# Exploring a minibinder interface with a bacterial peroxiredoxin

The target is a bacterial thioredoxin-dependent peroxiredoxin.

Target sequence: MKIGQKLKNIKLTVDNNTVLTEKELTGKKVIIYFYPKDDTPGCTTEAIDFTSFKKKFEKLNVSIIGVSKDSILKHSKFIQKHNLKIELAADEDGSLCEMFGVWIEKSMYGKKYMGIERSTFLFDENLSLIYVWKKVKVKNHVQEVFDHISNLS

Starting binder sequence: DLMAEILRIMRKPVEALRAGDEDVEEDDVEIFVEEAAEEVPGDKDAASMREFRELRAELQVLIEERLQ

Structure prediction before any mutation:
């Protein structure tokens, strides 16, 4: 996905099987972030950090949606366990991860495996891609995203 | 044997985190370790179980340090 590309044919299945499309997403800046798996340490910290910034992002008219391949049921449990205040989309078939180009081959000491690249995509109010963070490290990431958006004005 | 394989699989990710390898995703390490932990036989010797617990404990610390 390239800077300036419009998000088209998007379907984000979130809690309660609600589907968010272009119609629901247009009109606000949108953070779509990808993470490996619910209830792992880094993914938990990242989701809690986004939750702690939710009111700050709301003041900037920014929506926050996390995406993993976990089911809606797993997302619901993850949200309840940590009192998360962001929406989590289920990408069980991996079509969102493939659309965004974040389902990649990784290596750990020569062992090859497929996984989600921790990443964050920022779309403007017309759903045009305006910034991408790839190979995200969780420490200070949400603050960095917030600062970036704050400086856009 | 199965326990030796599990310990071998766990040592490499722990070493990568210890060395500060920025290409290693912490949560992928956690996923691998949890999958390995589900396969741990209940009848293993005390030394192997001690090493397993020590590696898991070290992994927890290293992951927390990266997230801090």
């Amino acid at each position: 996905m390239k800077i300036g590309q419009k998000l088209k044919n998007i379907k984000l299945t979130v809690d309660n099987n609600t589907v968010l499309t272009e119609k629901e997403l247009t009109g606000k800046k949108v953070i779509i972030y990808f993470y490996p798996k619910d209830d792992t340490p880094g993914c938990t910290t990242e989701a809690i950090d986004f939750t702690s910034f939710k009111k700050k992002f709301e003041k900037l008219n920014v929506s926050i949606i996390g995406v993993s391949k976990d089911s809606i049921l797993k997302h619901s449990k993850f949200i309840q366990k940590h009192n998360l205040k962001i929406e989590l989309a289920a990408d069980e078939d991996g079509s969102l991860c493939e659309m965004f180009g974040v389902w990649i081959e990784k290596s750990m000491y020569g062992k090859k495996y497929m996984g989600i690249e921790r990443s964050t995509f920022l779309f403007d109010e017309n759903l045009s891609l305006i910034y991408v963070w790839k190979k995200v490290k969780v420490k200070n990431h949400v603050q960095e995203v917030f600062d970036h958006i704050s400086n856009l004005s | 044997d199965l326990m030796a394989e599990i310990l071998r699989i766990m040592r490499k990710p722990v070493e990568a985190l210890r060395a500060g390898d920025e290409d290693v995703e912490e949560d992928d390490v956690e996923i691998f370790v949890e999958e390995a932990a589900e396969e741990v036989p209940g009848d293993k010797d005390a030394a192997s179980m001690r090493e397993f617990r020590e590696l898991r404990a070290e992994l927890q610390v290293l992951i927390e340090e990266r997230l801090q």

Every structure and binding outcome described here is a computational prediction rather than a measurement.

## Candidate 1: I63L

Q: Is predicted binding gained or reduced with the binder replacement I63L?

A: Reduced, so the starting design remains the incumbent, the best design so far. In helix 3, the binder's I63 rests against target P41, which leucine only grazes. The two side chains are the same size, so the position of the branch probably matters for the fit.

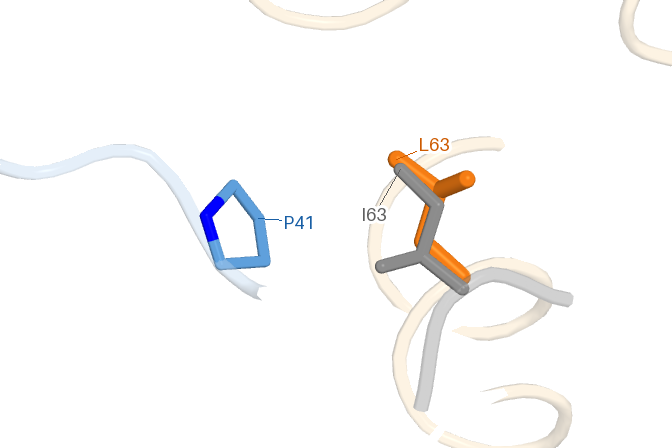
I63L beside target P41, with the old side chain in gray, the new one in orange and the target in blue. The close-ups each come from a single predicted structure, whose polar contacts are dashed; the description keeps to bonds found in a majority of the models.

## Candidate 2: E30Y

Q: Compared with the incumbent, does the E30Y version have improved binding?

A: Yes, predicted binding improves, and E30Y is carried forward. In helix 2, glutamate touches target P41, whereas tyrosine lies against both T40 and P41. An aromatic ring plausibly covers this partly nonpolar surface better than a charged group does. Elsewhere, binder D21 gains a hydrogen bond to target Y109, and binder L67 reaches target T45.

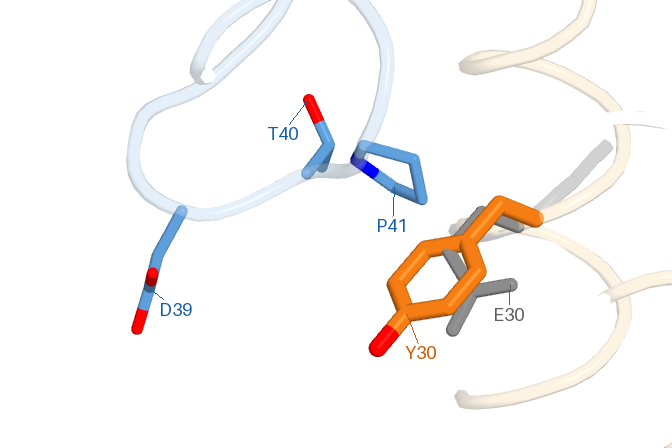
E30Y with target D39, T40 and P41.

## Candidate 3: E25D

Q: Should the E25D variant bind worse than the incumbent?

A: No, it is expected to bind about the same, and E25 stays. The shorter aspartate at this loop position loses contact with target P36 but keeps the salt bridge to target R118, suggesting that the extra reach adds little.

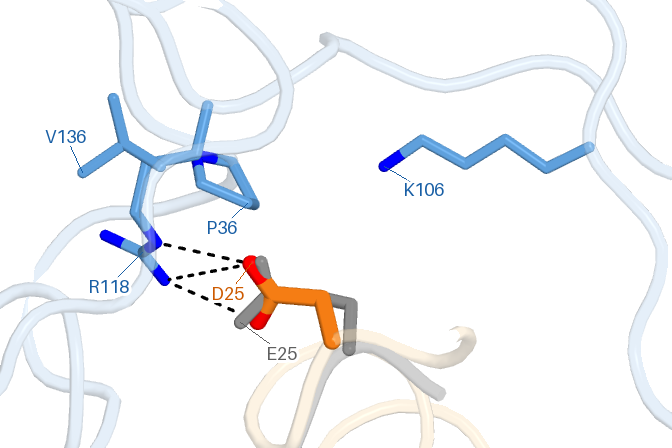
E25D with target P36, K106, R118 and V136.

## Candidate 4: L67E

Q: Does L67E make this a better binder?

A: No, it is predicted to be far worse. In helix 3, leucine nestles against target P41, G42, T45 and V138. Glutamate forms hydrogen bonds to T45 and the G42 backbone but leaves P41 and V138. Those bonds probably cannot repay the lost nonpolar contact and the cost of drawing a charge out of water.

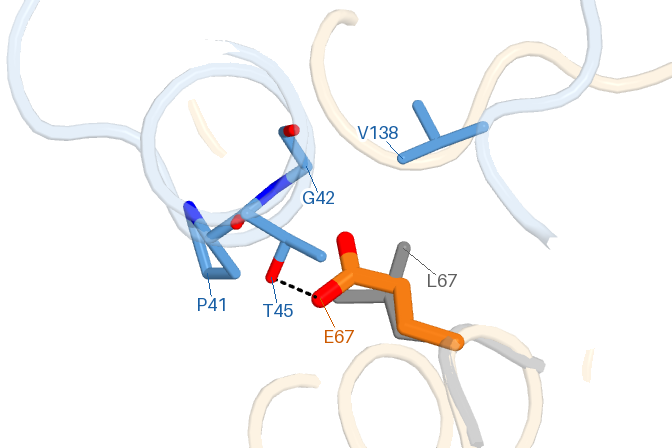
L67E with target P41, G42, T45 and V138.

## Candidate 5: V24Y

Q: Does V24Y improve complementarity at the interface?

A: No, modelled binding worsens. This loop valine only skims target Y109 and K137. Tyrosine settles against Y109, but binder A16 and D21 lose their contacts with that residue. The bulky ring may displace more than it contributes.

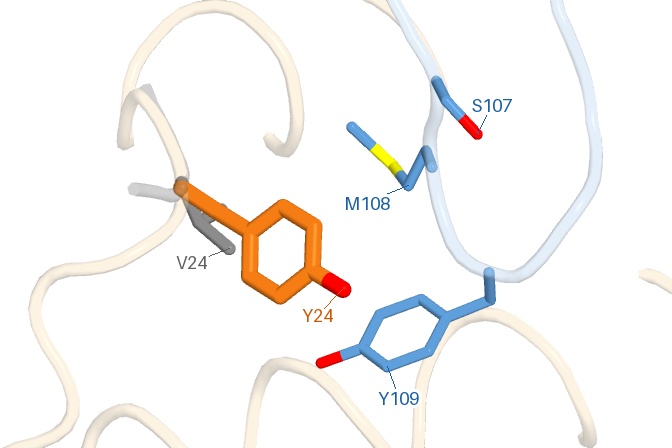
V24Y with target S107, M108 and Y109.

## Candidate 6: D27G

Q: Is binding gained or reduced with D27G?

A: Greatly reduced, the prediction says. From helix 2, binder D27 hydrogen-bonds to target T40 and the backbone of G42 and C43, and forms a salt bridge with target R118. Hydrogen-bond donors beside a positive charge make a natural home for a carboxylate. Glycine loses this whole network and may also loosen the helix.

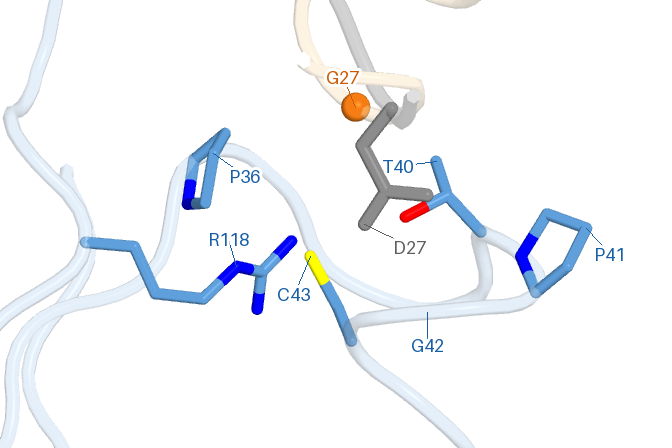
D27G with target P36, T40, P41, G42, C43 and R118.

## Candidate 7: V29Y

Q: Set against the incumbent, does the V29Y version bind better?

A: No, computed binding declines. Valine in helix 2 touches target M108. Tyrosine keeps that contact and adds a hydrogen bond to target Y109, but binder P13, E25 and L67 lose touch with target M108, P36 and T45, respectively. Making room for the ring seems to disturb the wider fit.

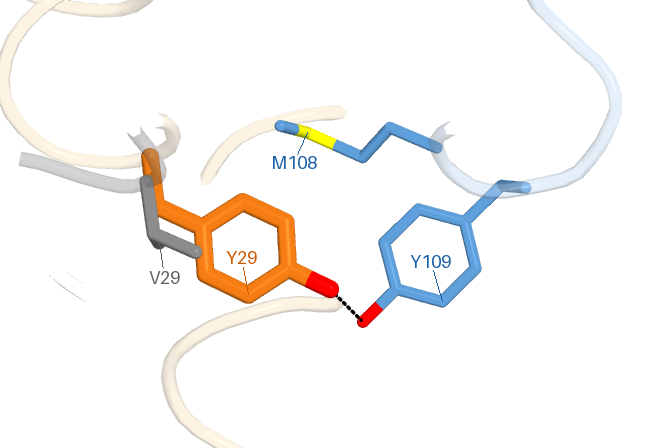
V29Y with target M108 and Y109.

## Candidate 8: D27A

Q: Should we expect the D27A variant to bind worse than the incumbent?

A: Yes, it is predicted to bind far worse. Alanine touches target P36 but cannot reproduce aspartate's hydrogen bonds or its salt bridge to target R118. Because alanine suits helices well, the missing carboxylate is a likelier explanation than flexibility for both this result and glycine's.

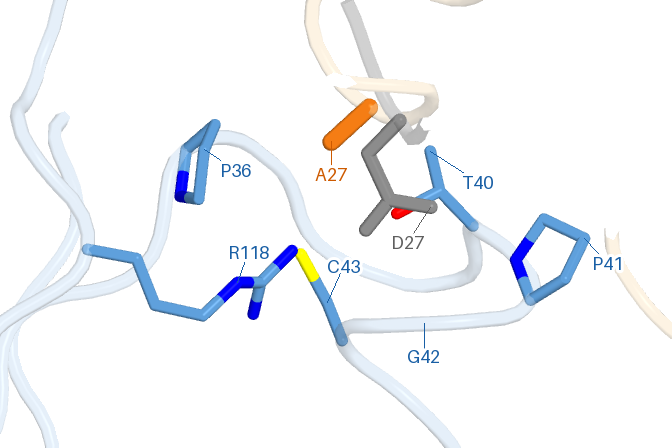
D27A with target P36, T40, P41, G42, C43 and R118.

## Candidate 9: D27R

Q: Does D27R make the design a better binder?

A: No, a far worse one in the prediction. The binder cannot be placed reliably on the target, so there are no new contacts to interpret. Arginine presumably fails by removing the carboxylate, and its length and positive charge near target R118 may add to the trouble.

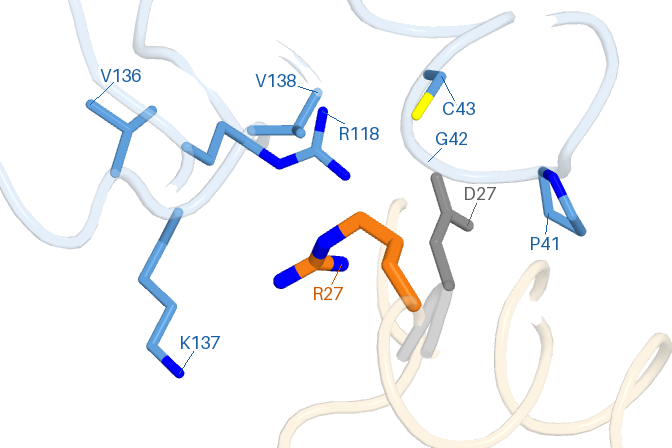
D27R with target residues including G42, C43 and R118.

## Candidate 10: P13S

Q: Does P13S improve the fit with the target?

A: Yes, predicted binding improves greatly, and P13S joins E30Y in the incumbent. Proline in helix 1 leans on target M108, while serine only brushes M108 and Y109. The gains appear nearby: binder R8 hydrogen-bonds to the backbone of target Y109, and binder I9 meets target M108 and K111, although binder A16, D21 and V29 lose contacts. Proline disrupts helical hydrogen bonding, so removing it may let helix 1 settle more favorably.

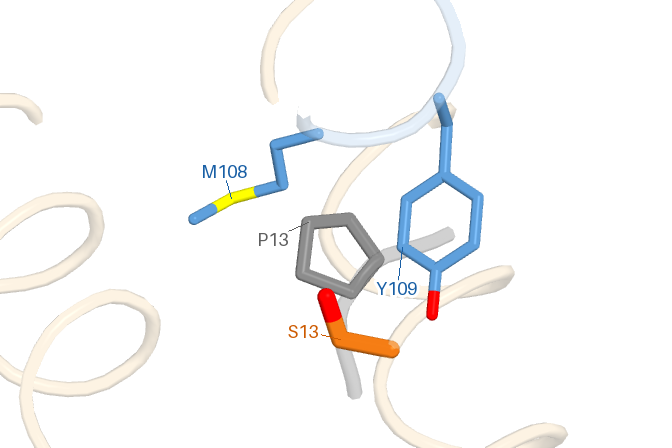
P13S with target M108 and Y109.

## Candidate 11: V24L

Q: Is binding gained or reduced with V24L?

A: Neither; predicted binding is essentially unchanged, and V24 stays. In the current incumbent, this loop residue hydrogen-bonds to target K137 through its backbone, and leucine does the same. A modest increase in size appears tolerable here, although tyrosine was unfavorable in the earlier incumbent.

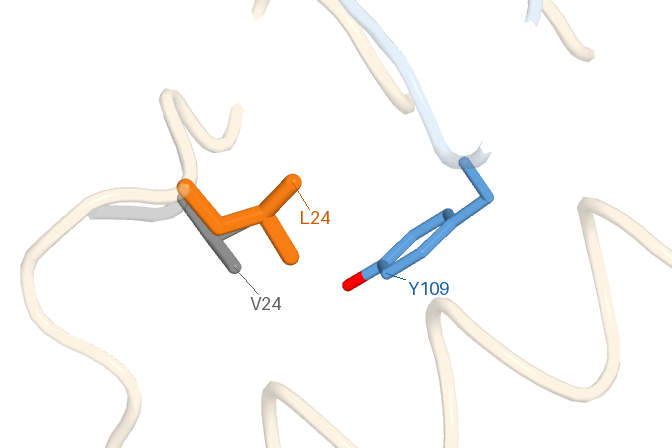
V24L with target Y109.

## Candidate 12: E22D

Q: Does the E22D version bind better than the incumbent?

A: No, modelled binding is on a par, so E22 remains. Either acid at this loop position makes a backbone hydrogen bond to target K137, which may explain why shortening the side chain matters little.

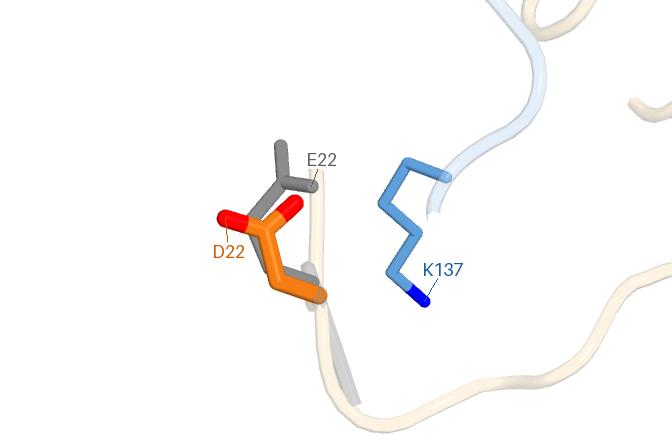
E22D with target K137.

## Candidate 13: K12I

Q: Should the K12I variant bind the target less well than the incumbent?

A: No, it is predicted to bind about as well, and K12 stays. Both side chains lie against target Y109 from helix 1, suggesting that the ring needs a hydrocarbon neighbor more than a charge. Meanwhile, binder E25 switches its salt bridge from target R118 to K106.

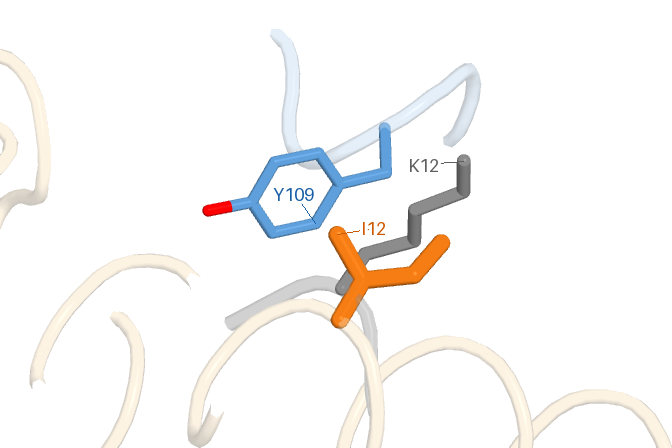
K12I with target Y109.

## Candidate 14: F32M

Q: Does F32M make for a better binder?

A: No, computed binding is much the same, and F32 is retained. Phenylalanine in helix 2 contacts target M108 and K111. Methionine keeps only M108, which binder V29 now touches again. Nonpolar cover for target M108 may be enough here.

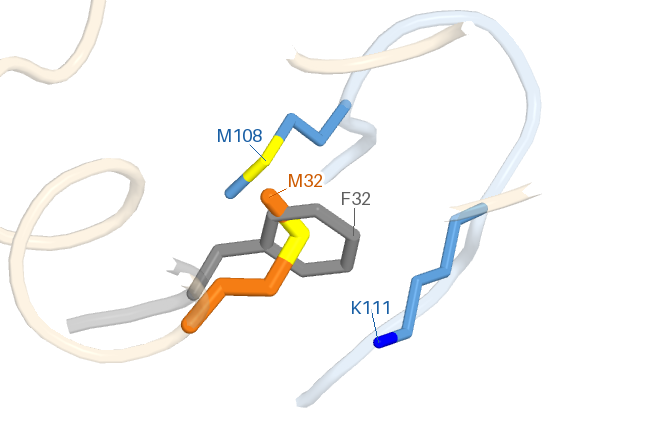
F32M with target M108 and K111.

## Candidate 15: V61R

Q: Does V61R improve complementarity with the target?

A: No, predicted binding is about the same, and V61 stays. Neither residue makes lasting contact with the target from this helix 3 position. Contacts shift elsewhere, including binder E25 moving from target R118 to K106, with no apparent net effect.

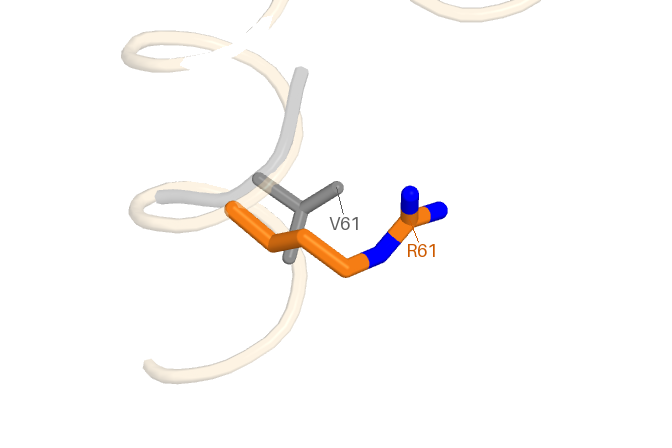
V61R, with no target residue close enough to be drawn.

## Candidate 16: R56K

Q: Is binding gained or reduced with R56K?

A: Neither, according to the prediction, so the incumbent stands. This helix 3 replacement preserves the positive charge, and neither arginine nor lysine engages the target steadily.

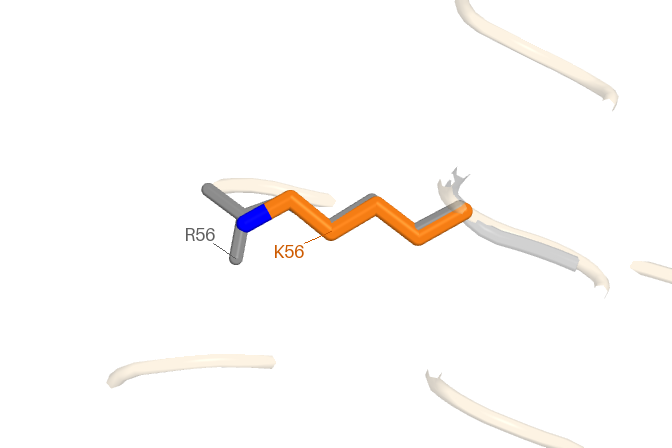
R56K, with no target residue near enough to show.

## Candidate 17: L67R

Q: Compared with the incumbent, does the L67R version show improved binding?

A: No, predicted binding declines. Arginine keeps contact with target P41 and hydrogen-bonds to target T45, but gives up leucine's contacts with target G42 and V138. Both acidic and basic replacements fare worse here, which points to a preference for a nonpolar side chain.

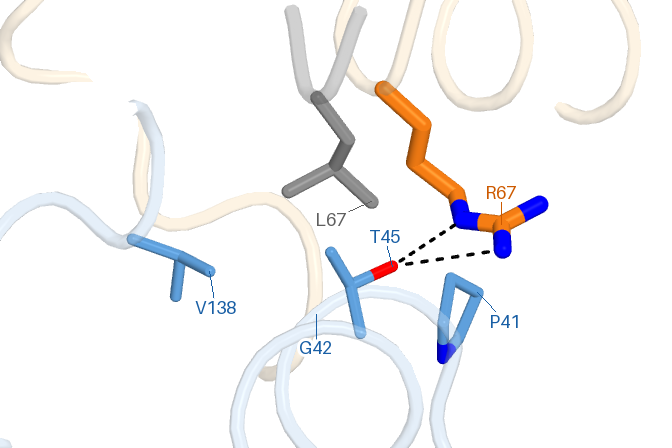
L67R with target P41, G42, T45 and V138.

## What this target wants from a binder

The best design overall is E30Y+P13S. It has a confidently modelled interface and is predicted to bind far better than the starting design.

Final binder sequence: DLMAEILRIMRKSVEALRAGDEDVEEDDVYIFVEEAAEEVPGDKDAASMREFRELRAELQVLIEERLQ

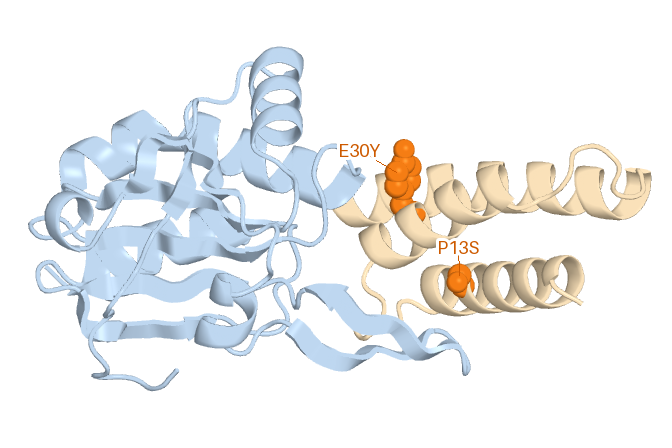
The final complex, with the target in pale blue, the binder in pale orange and the side chains changed by E30Y+P13S as orange spheres.

The predictions strongly favor aspartate at binder position 27, where it engages target T40, R118 and the backbone of G42 and C43. Glycine, alanine and arginine all carry a large predicted cost. Around that polar anchor, they favor largely nonpolar cover for target P41: tyrosine at binder position 30, isoleucine at 63 and leucine at 67. Charge at 67 is disfavored even when it brings hydrogen bonds, and so is the subtle change to leucine at 63.

Near target M108 and Y109, the predictions favor serine over proline at binder position 13, with binder R8 and I9 joining the interface. They disfavor tyrosine at binder positions 24 and 29, where new contact with target Y109 comes with losses elsewhere.

Binder positions 12, 22, 25 and 32 tolerate the replacements tried, each of which preserves a contact, while the changes at 56 and 61, away from the target, bring no predicted gain. Binder D28 and I31 also sit in the modelled interface, but their preferences remain untested.